Target, a bacterial 4a-hydroxytetrahydrobiopterin dehydratase: MSKTIHCVGCEGGIEALPESEIQARIAQYPDWRYDAGKRRLTKTIEFKGFLKTMSFVNAVAWMANREMHHPDLEVSFNRCIVHFQTHAVDGVTENDFICVEKVEALLD

Starting binder, a nanobody (VHH): EVQLVESGGGQVETGGSLRLSCQASGSTSSISQMAWFRQRPGKEREFVATILTSNGRTTYGSSVKGRFTISRDNAKSTVYLQMNSLKPEDTAVYYCYALKGLKGSWGQGTQVTVSS

A model of the two together, with the target as the first chain:
């Protein structure tokens, strides 16, 4: 997990990224997609069984709590769908990409 | 800090080809991604193509896929956009973009005009 880059609060003037810049930046994360309708970044991850799925979910919870920036999660026996967006600005911000990077670090 | 200088813009007839170049200078060693955007008259800036510096993987906007090719010369910190089968709709100012950490840097742009 990267310890040098952290999410910042939205009261500091953080703004939604233009869709064109989201489209460019998402290329760094091939298994993530931008859902323009819901204005969020999404990844579906599959695991071998519930224990591994919940281990990942707890790791994400730990990371999100440290960043003060939380995903929406859809969890089943062997699958977790992770969604990041910044509700305060109704869109995707740099905080969402920071958290995407940290989730990727959990999976490597 | 990264400075980006585009070149290769100009006027070309429909169906023609043009190659844009973008030279990056300054602190270029940590650039993770380079890209081309464009702004057509009266429209918002839109994504055209990107290339990752780590593995060379490329991604294209739907309106240019199959006609445009992005490439990079690692030794010269230069990114190129080969534009084939040009259409009047491709008329725009084309901007080079480099992502370093979480900060994007932009060139000043180069004009491409496709005449019918």
């Amino acid at each position: 997990m990267s310890k040098t880059i952290h999410c910042v609060g939205c009261e500091g003037g953080i703004e939604a990224l233009p869709e064109s810049e989201i489209q460019a930046r998402i290329a760094q994360y091939p298994d993530w997609r931008y859902d323009a309708g819901k204005r969020r970044l999404t990844k579906t991850i599959e695991f071998k069984g519930f224990l591994k799925t919940m281990s990942f979910v707890n790791a994400v919870a730990w990371m999100a709590n440290r960043e003060m920036h939380h995903p929406d999660l859809e969890v089943s026996f062997n699958r977790c769908i992770v969604h990041f967006q910044t509700h305060a600005v109704d869109g995707v911000t740099e905080n969402d990409f920071i958290c995407v990077e940290k989730v990727e670090a959990l999976l490597d | 800090e990264v400075q980006l200088v585009e070149s290769g813009g100009g006027q070309v007839e429909t169906g023609g080809s043009l190659r844009l170049s973008c030279q990056a200078s300054g602190s270029t060693s940590s650039i993770s991604q380079m890209a081309w955007f464009r702004q057509r008259p009266g429209k918002e800036r839109e994504f055209v193509a990107t290339i990752l510096t780590s593995n060379g993987r490329t991604t294209y906007g739907s309106s240019v896929k199959g006609r445009f090719t992005i490439s990079r010369d690692n030794a010269k910190s230069t990114v190129y956009l080969q534009m084939n089968s040009l259409k009047p709709e491709d008329t725009a100012v084309y901007y080079c973009y480099a992502l370093k950490g979480l900060k994007g840097s932009w060139g000043q742009g180069t004009q491409v005009t496709v005449s019918s």

The site centres on a target helix running from Ser20 to Gln28, with the following loop and a second helix around Ile98 at its edges. The nanobody lies against the first helix with its binding loops (CDRs) and framework residues Phe37, Arg45 and Phe47. Numbering is sequential along each chain and follows no antibody scheme. All structures and outcomes are computed, and none has been tested by experiment.

## Mutant 1

The binder's Arg57, in CDR2, is changed to Gly. The arginine hydrogen-bonds to the backbone of target Ala27 and rests against target Pro30.

There is reason to expect that Arg57 to Gly makes binding much weaker. No reliable bound arrangement emerges. Glycine cannot reach the end of the target helix, and its flexibility may also loosen CDR2. The starting design remains the running best.

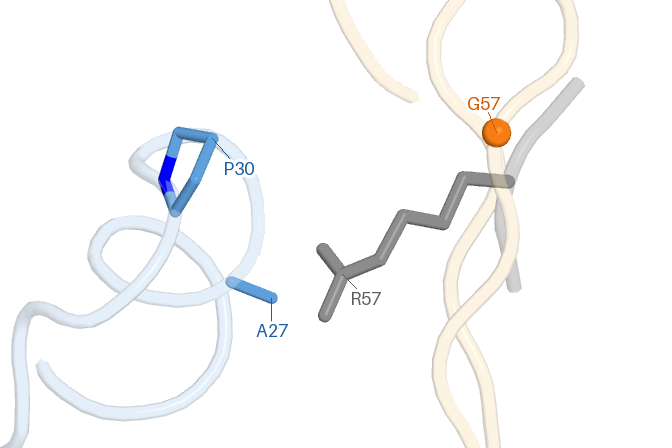
Arg57 to Gly near target Ala27 and Pro30, with the old side chain in gray, the new residue in orange and target residues in blue. In every panel, a dashed line is a polar contact in that particular model; some don't hold up in repeat predictions, and the text doesn't count them.

## Mutant 2

Two binder replacements are combined: Leu52 to Phe in CDR2 and Leu99 to Ile in CDR3. Leu52 lies against target Ala27 and Gln28, and Leu99 against target Arg25.

This variant is predicted to perform far worse than the running best. The nanobody docks differently, with Phe52 meeting target Tyr29 and Glu101 while Ile99 stays on Arg25. The ring may be too bulky for the original seat, though the branching of isoleucine could also contribute.

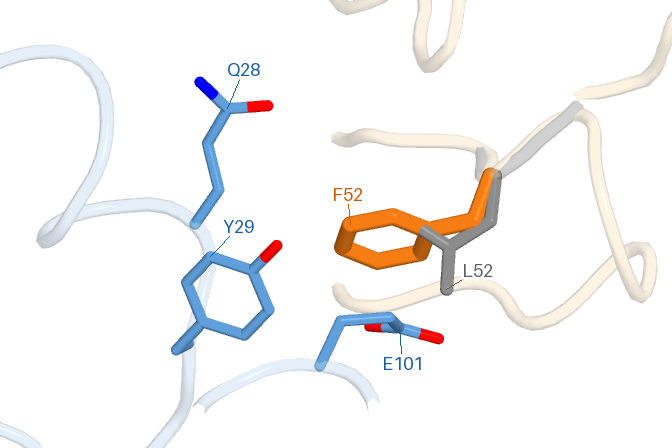
Leu52 to Phe with target Gln28, Tyr29 and Glu101, the old binder superposed on the new pose.

## Mutant 3

The binder receives Ser32 to Thr in CDR1 and Leu52 to Glu. Ser32 only grazes target Gln28, while Leu52 covers Ala27 and Gln28.

Modelling suggests that the binder loses much of its affinity, and its position on the target becomes uncertain. A carboxylate is costly to bury against an alanine methyl group, which makes Glu52 a plausible cause, but Thr32 is not tested separately.

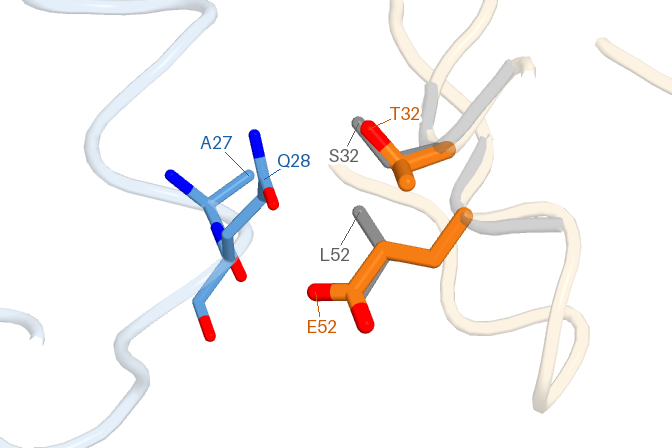
Leu52 to Glu and Ser32 to Thr beside target Ala27 and Gln28, overlaid on the earlier design's pose.

## Mutant 4

Leu52 to Ile and Arg57 to Ile both alter the binder's CDR2. Between them, the original residues contact target Ala27, Gln28 and Pro30.

The pair is expected to make binding much weaker. Ile52 keeps the leucine's partners, but Ile57 makes no lasting contact, and the backbone hydrogen bond from binder Leu102 to target Arg25 disappears. Losing arginine is the likelier cause, since isoleucine is shorter and its side chain cannot donate a hydrogen bond.

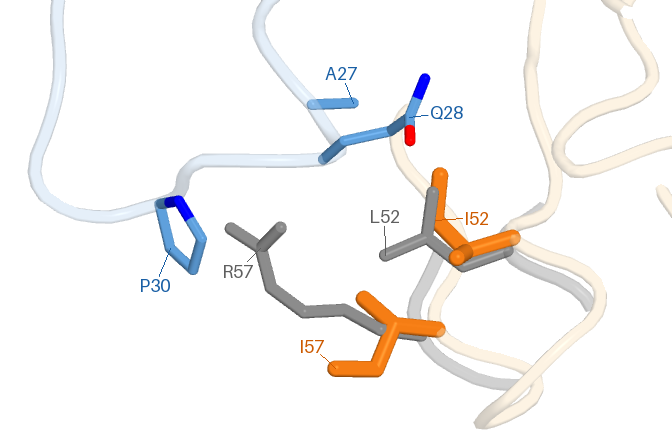
Leu52 to Ile and Arg57 to Ile with target Ala27, Gln28 and Pro30.

## Mutant 5

Arg57 to Ser is paired with Tyr97 to Ala in the binder's CDR3. Arg57 reaches target Ala27 and Pro30, and Tyr97 both leans on and hydrogen-bonds to target Glu21.

In the prediction, the variant performs far worse than the running best and finds no dependable docking position. Shortening both side chains probably removes support at opposite ends of the target helix, although their shares cannot be separated.

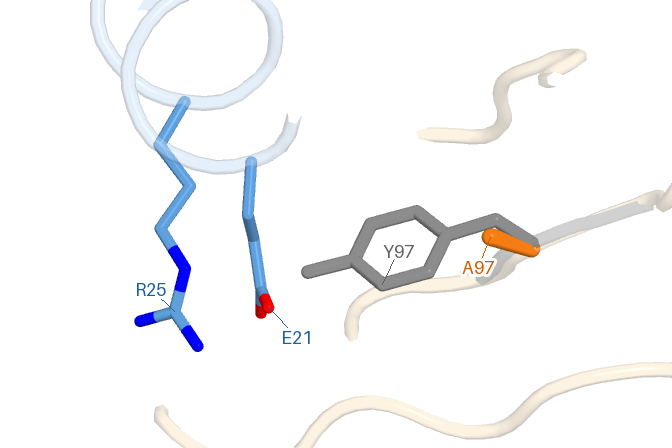
Tyr97 to Ala near target Glu21 and Arg25, placed on the earlier design's pose.

## Mutant 6

The single replacement is Gly104 to Ala in the binder's CDR3. The glycine makes only glancing contact with target Arg25.

Modelling suggests that the binder gains affinity. Ala104 brushes target Glu21 as well as Arg25, and binder Gln33 now nestles against target Gln28. So little added contact hardly explains the gain; alanine may instead help by restricting the loop's backbone. This mutant becomes the running best, and Ala104 is carried forward.

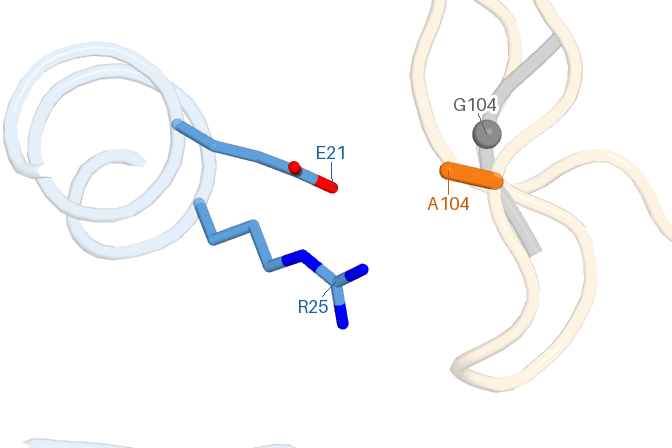
Gly104 to Ala beside target Glu21 and Arg25.

## Mutant 7

The binder's Thr50, in CDR2, becomes Asp. The threonine lightly touches target Ala24 and Ala27.

There is reason to expect that Thr50 to Asp makes binding much weaker, and the complex cannot be placed with confidence. The two alanine side chains offer neither a countercharge nor a hydrogen bond, so aspartate would probably shed its water without compensation.

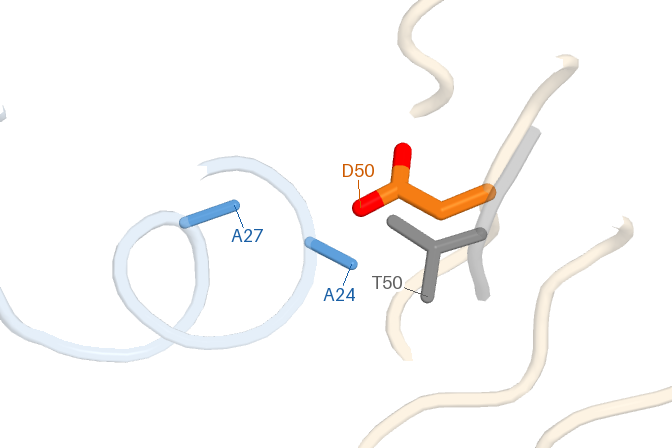
Thr50 to Asp with target Ala24 and Ala27.

## Mutant 8

Leu52 to Gly is combined with Leu102 to Phe in the binder's CDR3. Leu52 covers target Ala27 and Gln28. Leu102 rests on target Ile98 and hydrogen-bonds through its backbone to Arg25.

The variant is predicted to perform on par with the running best. Phe102 keeps the backbone bond and spreads over target Ile5, Phe97, Ile98 and Glu101, whereas Gly52 scarcely reaches Gln28. Binder Arg57, Thr59 and Lys103 gain packing contacts, but binder Gln33 loses its hydrogen bond to target Gln28 and Phe47 leaves target Gln23. Gains and losses may cancel, and neither replacement is kept.

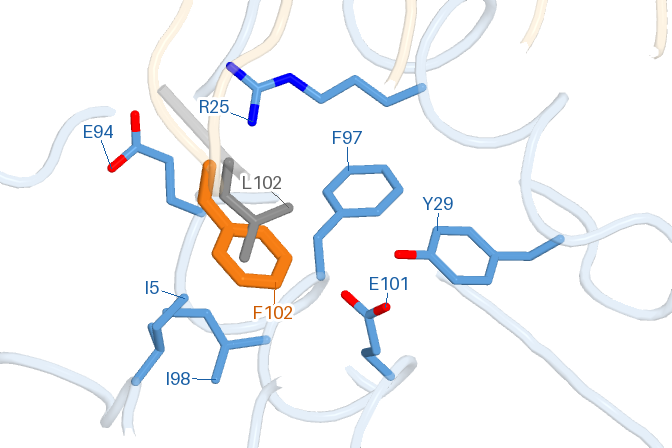
Leu102 to Phe among target Ile5, Arg25, Tyr29, Glu94, Phe97, Ile98 and Glu101.

## Mutant 9

The binder's Gln33, in CDR1, is changed to Trp. The glutamine hydrogen-bonds to the backbone of target Ala24 and to Gln28, against which it also lies.

Modelling suggests a large loss of affinity, with no well-defined complex. The position sits close to the target helix, where a rigid indole probably has too little room.

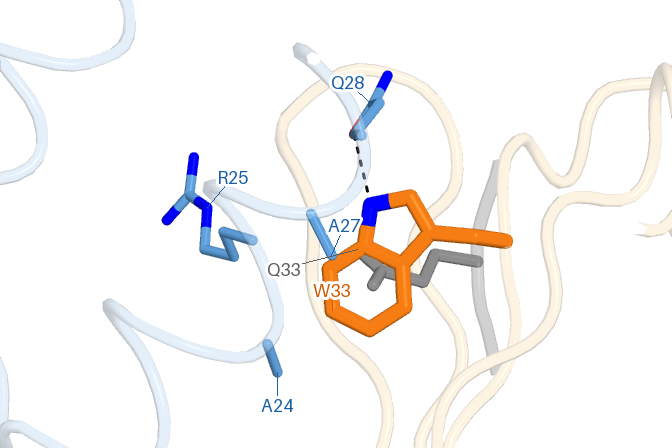
Gln33 to Trp near target Ala24, Arg25, Ala27 and Gln28.

## Mutant 10

Gln33 to Glu exchanges the binder's amide for a carboxylate of similar shape. The amide's partners are target Gln28 and the backbone of Ala24.

This replacement is expected to make binding much weaker, and the docking is again unresolved. Size is an unlikely explanation. Glutamate cannot donate a hydrogen bond to a backbone carbonyl, and it would bring an unsatisfied charge against the helix.

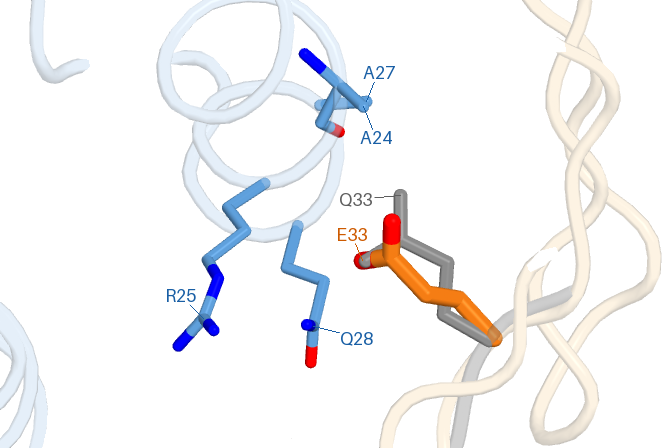
Gln33 to Glu with target Ala24, Arg25, Ala27 and Gln28, superposed on the earlier design's pose.

## Mutant 11

The binder's Thr50, which skims target Ala24 and Ala27, becomes Glu.

The variant is predicted to perform far worse than the running best and has no convincing binding mode. Extra length does not rescue the acid here. Together with Asp50, this suggests that the alanine patch accepts a small neutral neighbour more readily than a negative one.

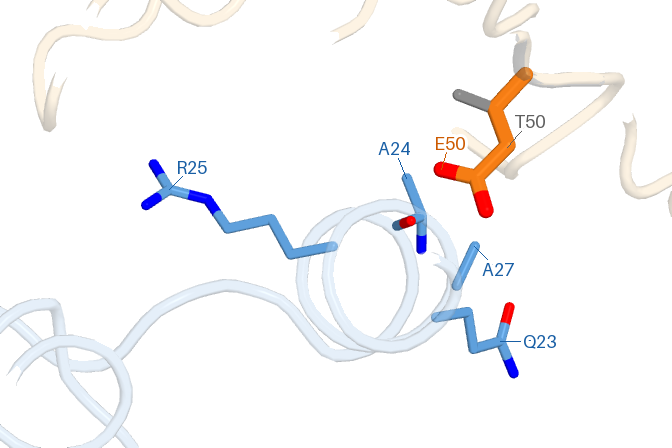
Thr50 to Glu near target Gln23, Ala24, Arg25 and Ala27, laid onto the earlier design's pose.

## Mutant 12

The binder receives Arg57 to Ile and Ala104 to Lys. In the running best, Arg57 only grazes target Pro30, and Ala104 brushes target Glu21 and Arg25.

Modelling suggests that the binder loses much of its affinity. Lys104 forms salt bridges with target Glu21 and Glu94, and binder Trp106 meets Glu21. However, binder Tyr97 loses its hold on Glu21 and its hydrogen bond to Arg25, and Ile57 has no stable partner. Lysine may displace the tyrosine, so that the new salt bridges come at a price, but the loss of Arg57 could also account for the result.

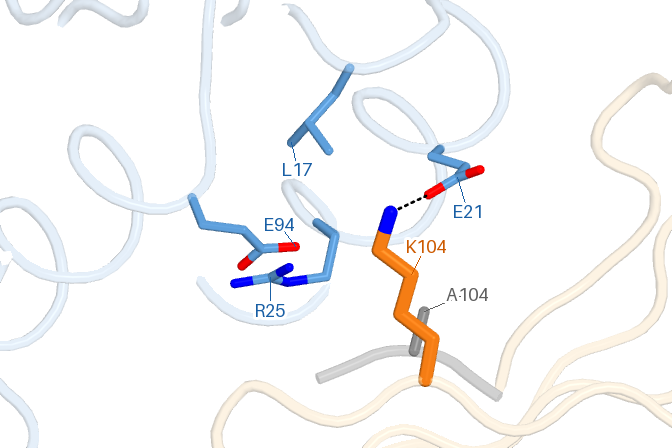
Ala104 to Lys with target Leu17, Glu21, Arg25 and Glu94.

## Mutant 13

Tyr97 to His and Leu99 to Tyr alter the binder's CDR3. Tyr97 lies on target Glu21 and hydrogen-bonds to it and to Arg25, while Leu99 rests against Arg25.

There is reason to expect much weaker binding, and no trustworthy pose is found. Histidine may fall short of the tyrosine's partners, and the larger Tyr99 may crowd Arg25. Either could be responsible.

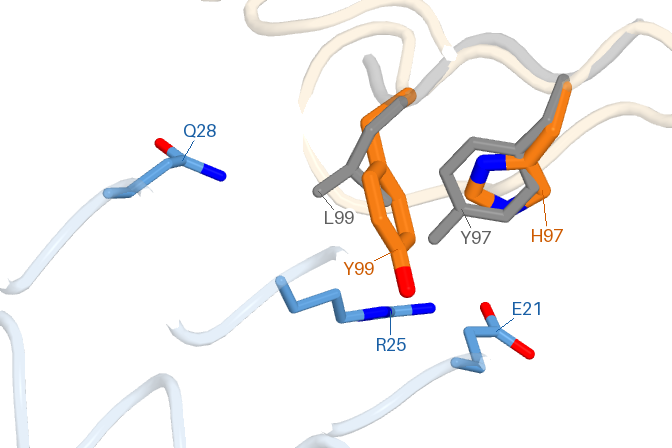
Tyr97 to His and Leu99 to Tyr beside target Glu21, Arg25 and Gln28, overlaid on the earlier design's pose.

## Mutant 14

Arg57 to Phe accompanies Leu102 to Val in the binder. Arg57 lightly contacts target Pro30, and Leu102 touches target Ile98 while bonding through its backbone to Arg25.

In the prediction, the variant performs far worse than the running best. Val102 retains the backbone bond and meets target Glu94, Phe97 and Ile98. Phe57 finds no persistent contact, and binder Phe47 leaves target Gln23. Suspicion falls on position 57, since every mutant lacking the arginine fares poorly, although its faint contact in the running best does not explain why.

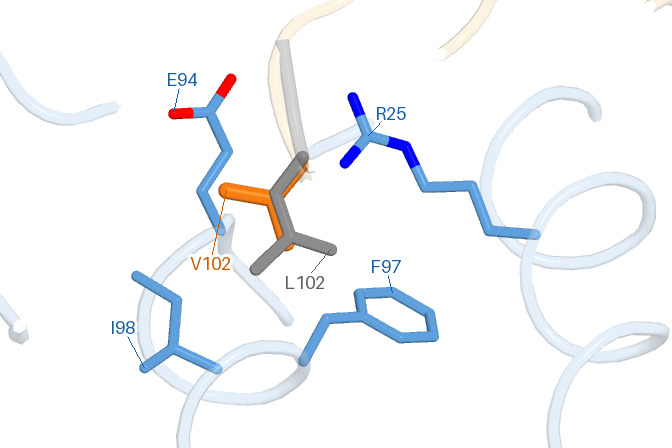
Leu102 to Val with target Arg25, Glu94, Phe97 and Ile98.

## Mutant 15

The binder's replacements are Tyr97 to Phe and Leu99 to Glu. The tyrosine engages target Glu21 and Arg25, and the leucine lies along Arg25.

Modelling suggests a large drop in affinity, leaving the bound arrangement undetermined. Phenylalanine lacks the hydrogen-bonding hydroxyl. Glutamate might in principle pair with Arg25, but it removes nonpolar packing and brings negative charge towards target Glu21. The two effects cannot be told apart.

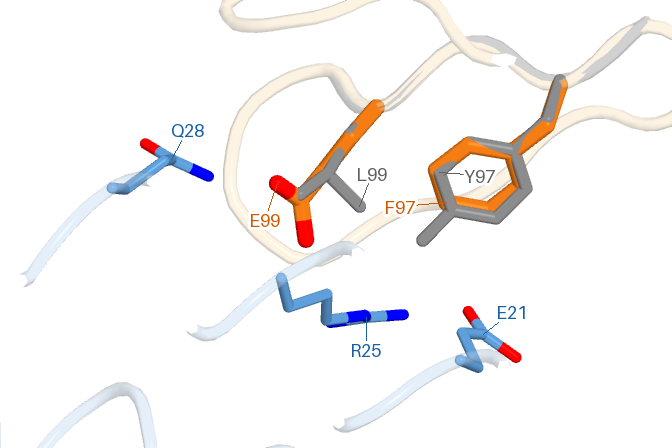
Tyr97 to Phe and Leu99 to Glu near target Glu21, Arg25 and Gln28, placed on the earlier design's pose.

## Mutant 16

Gln33 to Leu is combined with Leu102 to Phe. Binder Gln33 hydrogen-bonds to target Ala24 and Gln28, and binder Leu102 contacts target Arg25 and Ile98.

The pair is expected to make binding stronger. Leu33 gives up the hydrogen bonds but stays against Gln28, and binder Thr50 settles onto target Ala24. Phe102 again spans target Ile5, Phe97, Ile98 and Glu101 with its backbone bond to Arg25 intact. The ring plausibly suits this largely hydrophobic patch, and leucine avoids both the bulk of Trp33 and the charge of Glu33. Neither replacement is tested alone, and both enter the new running best.

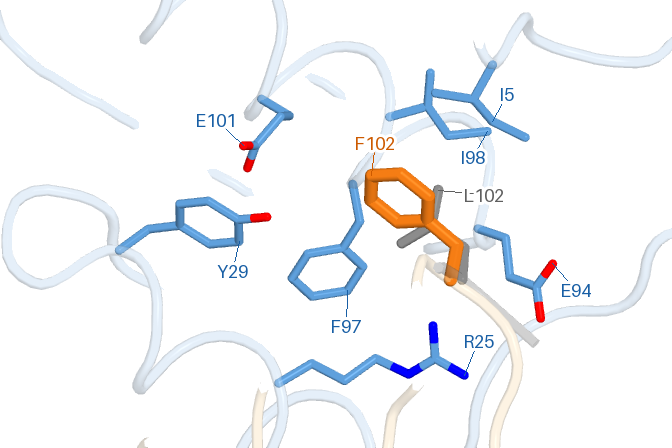
Leu102 to Phe surrounded by target Ile5, Arg25, Tyr29, Glu94, Phe97, Ile98 and Glu101.

## Mutant 17

The binder's Leu52, now resting on target Gln28, becomes Val.

The variant is predicted to perform on par with the running best. Val52 contacts target Ala27 and Gln28. Binder Arg57 regains its hydrogen bond to the Ala27 backbone, Lys103 pairs with target Glu94, and Trp106 touches target Glu21, yet these additions bring no clear advantage. The position appears to tolerate a smaller aliphatic side chain, and Leu52 is retained.

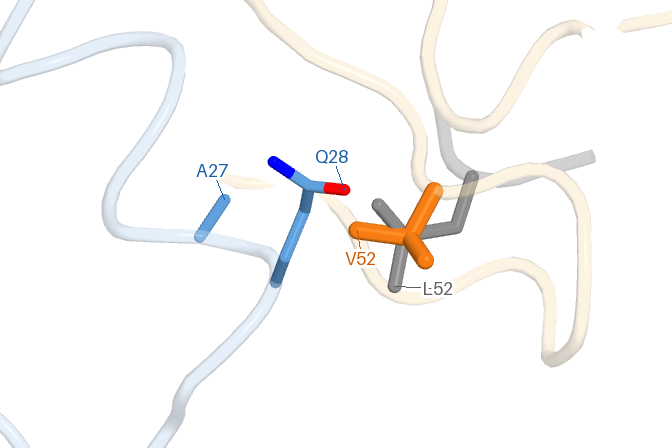
Leu52 to Val beside target Ala27 and Gln28.

## Mutant 18

Thr53 to Pro in the binder's CDR2 is paired with Gly101 to Asn in its CDR3. Neither original residue contacts the target consistently.

Modelling suggests that the binder gains affinity. Asn101 reaches target Ile5, while Pro53 remains out of contact. Binder Arg57 hydrogen-bonds to the backbone of target Ala27, and binder Lys103 lies against target Glu94 and forms a salt bridge with it. Similar bonds appear in mutant 17 without benefit, so they are probably not the whole explanation. The added contact or stiffer loops may help, but neither replacement can be credited alone. Both are carried forward.

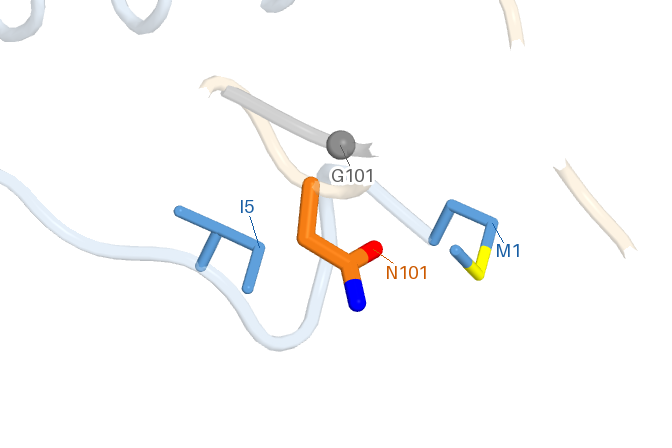
Gly101 to Asn near target Met1 and Ile5.

## Overall best design

Mutant 18 is the overall best and is predicted to bind far better than the starting design. It carries Gln33 to Leu, Thr53 to Pro, Gly101 to Asn, Leu102 to Phe and Gly104 to Ala, and its interface is modelled with confidence.

Final sequence: EVQLVESGGGQVETGGSLRLSCQASGSTSSISLMAWFRQRPGKEREFVATILPSNGRTTYGSSVKGRFTISRDNAKSTVYLQMNSLKPEDTAVYYCYALKNFKASWGQGTQVTVSS

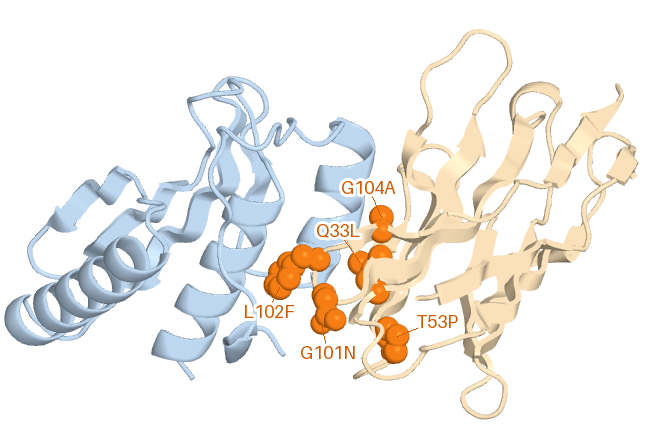
The whole final complex, with the target in pale blue, the binder in pale orange and side chains that differ from the start as orange spheres.

## What the predictions favor

Along the first target helix, the predictions favor close, mostly uncharged packing. Binder Phe37 and Phe47 cover target Ser20 and Ala24, with a backbone hydrogen bond from Arg45 to Ser20, although these framework residues are never varied. Small, neutral Thr50 suits target Ala24 and Ala27. Target Gln28 takes a hydrogen bond from binder Ser32 and accommodates Leu33 and either Leu or Val at position 52. Arg57 is best kept at the end of the helix, as are Tyr97 and Leu99 against target Glu21 and Arg25, though the evidence for the latter two comes only from paired replacements.

On the neighbouring patch of target Ile5, Phe97 and Ile98, the favored design places an aromatic ring at binder position 102 and preserves its backbone bond to target Arg25. Asn101 and Lys103 flank the ring, meeting target Ile5 and Glu94 respectively. Alanine is preferred to glycine at binder position 104, and Pro53 is compatible with the best interface without touching the target.

The predictions argue against acids at binder positions 33 and 50, tryptophan at 33 and removal of Arg57. Less certainly, they disfavor Phe or Glu at 52 and new salt bridges gained at the expense of the contacts of Tyr97.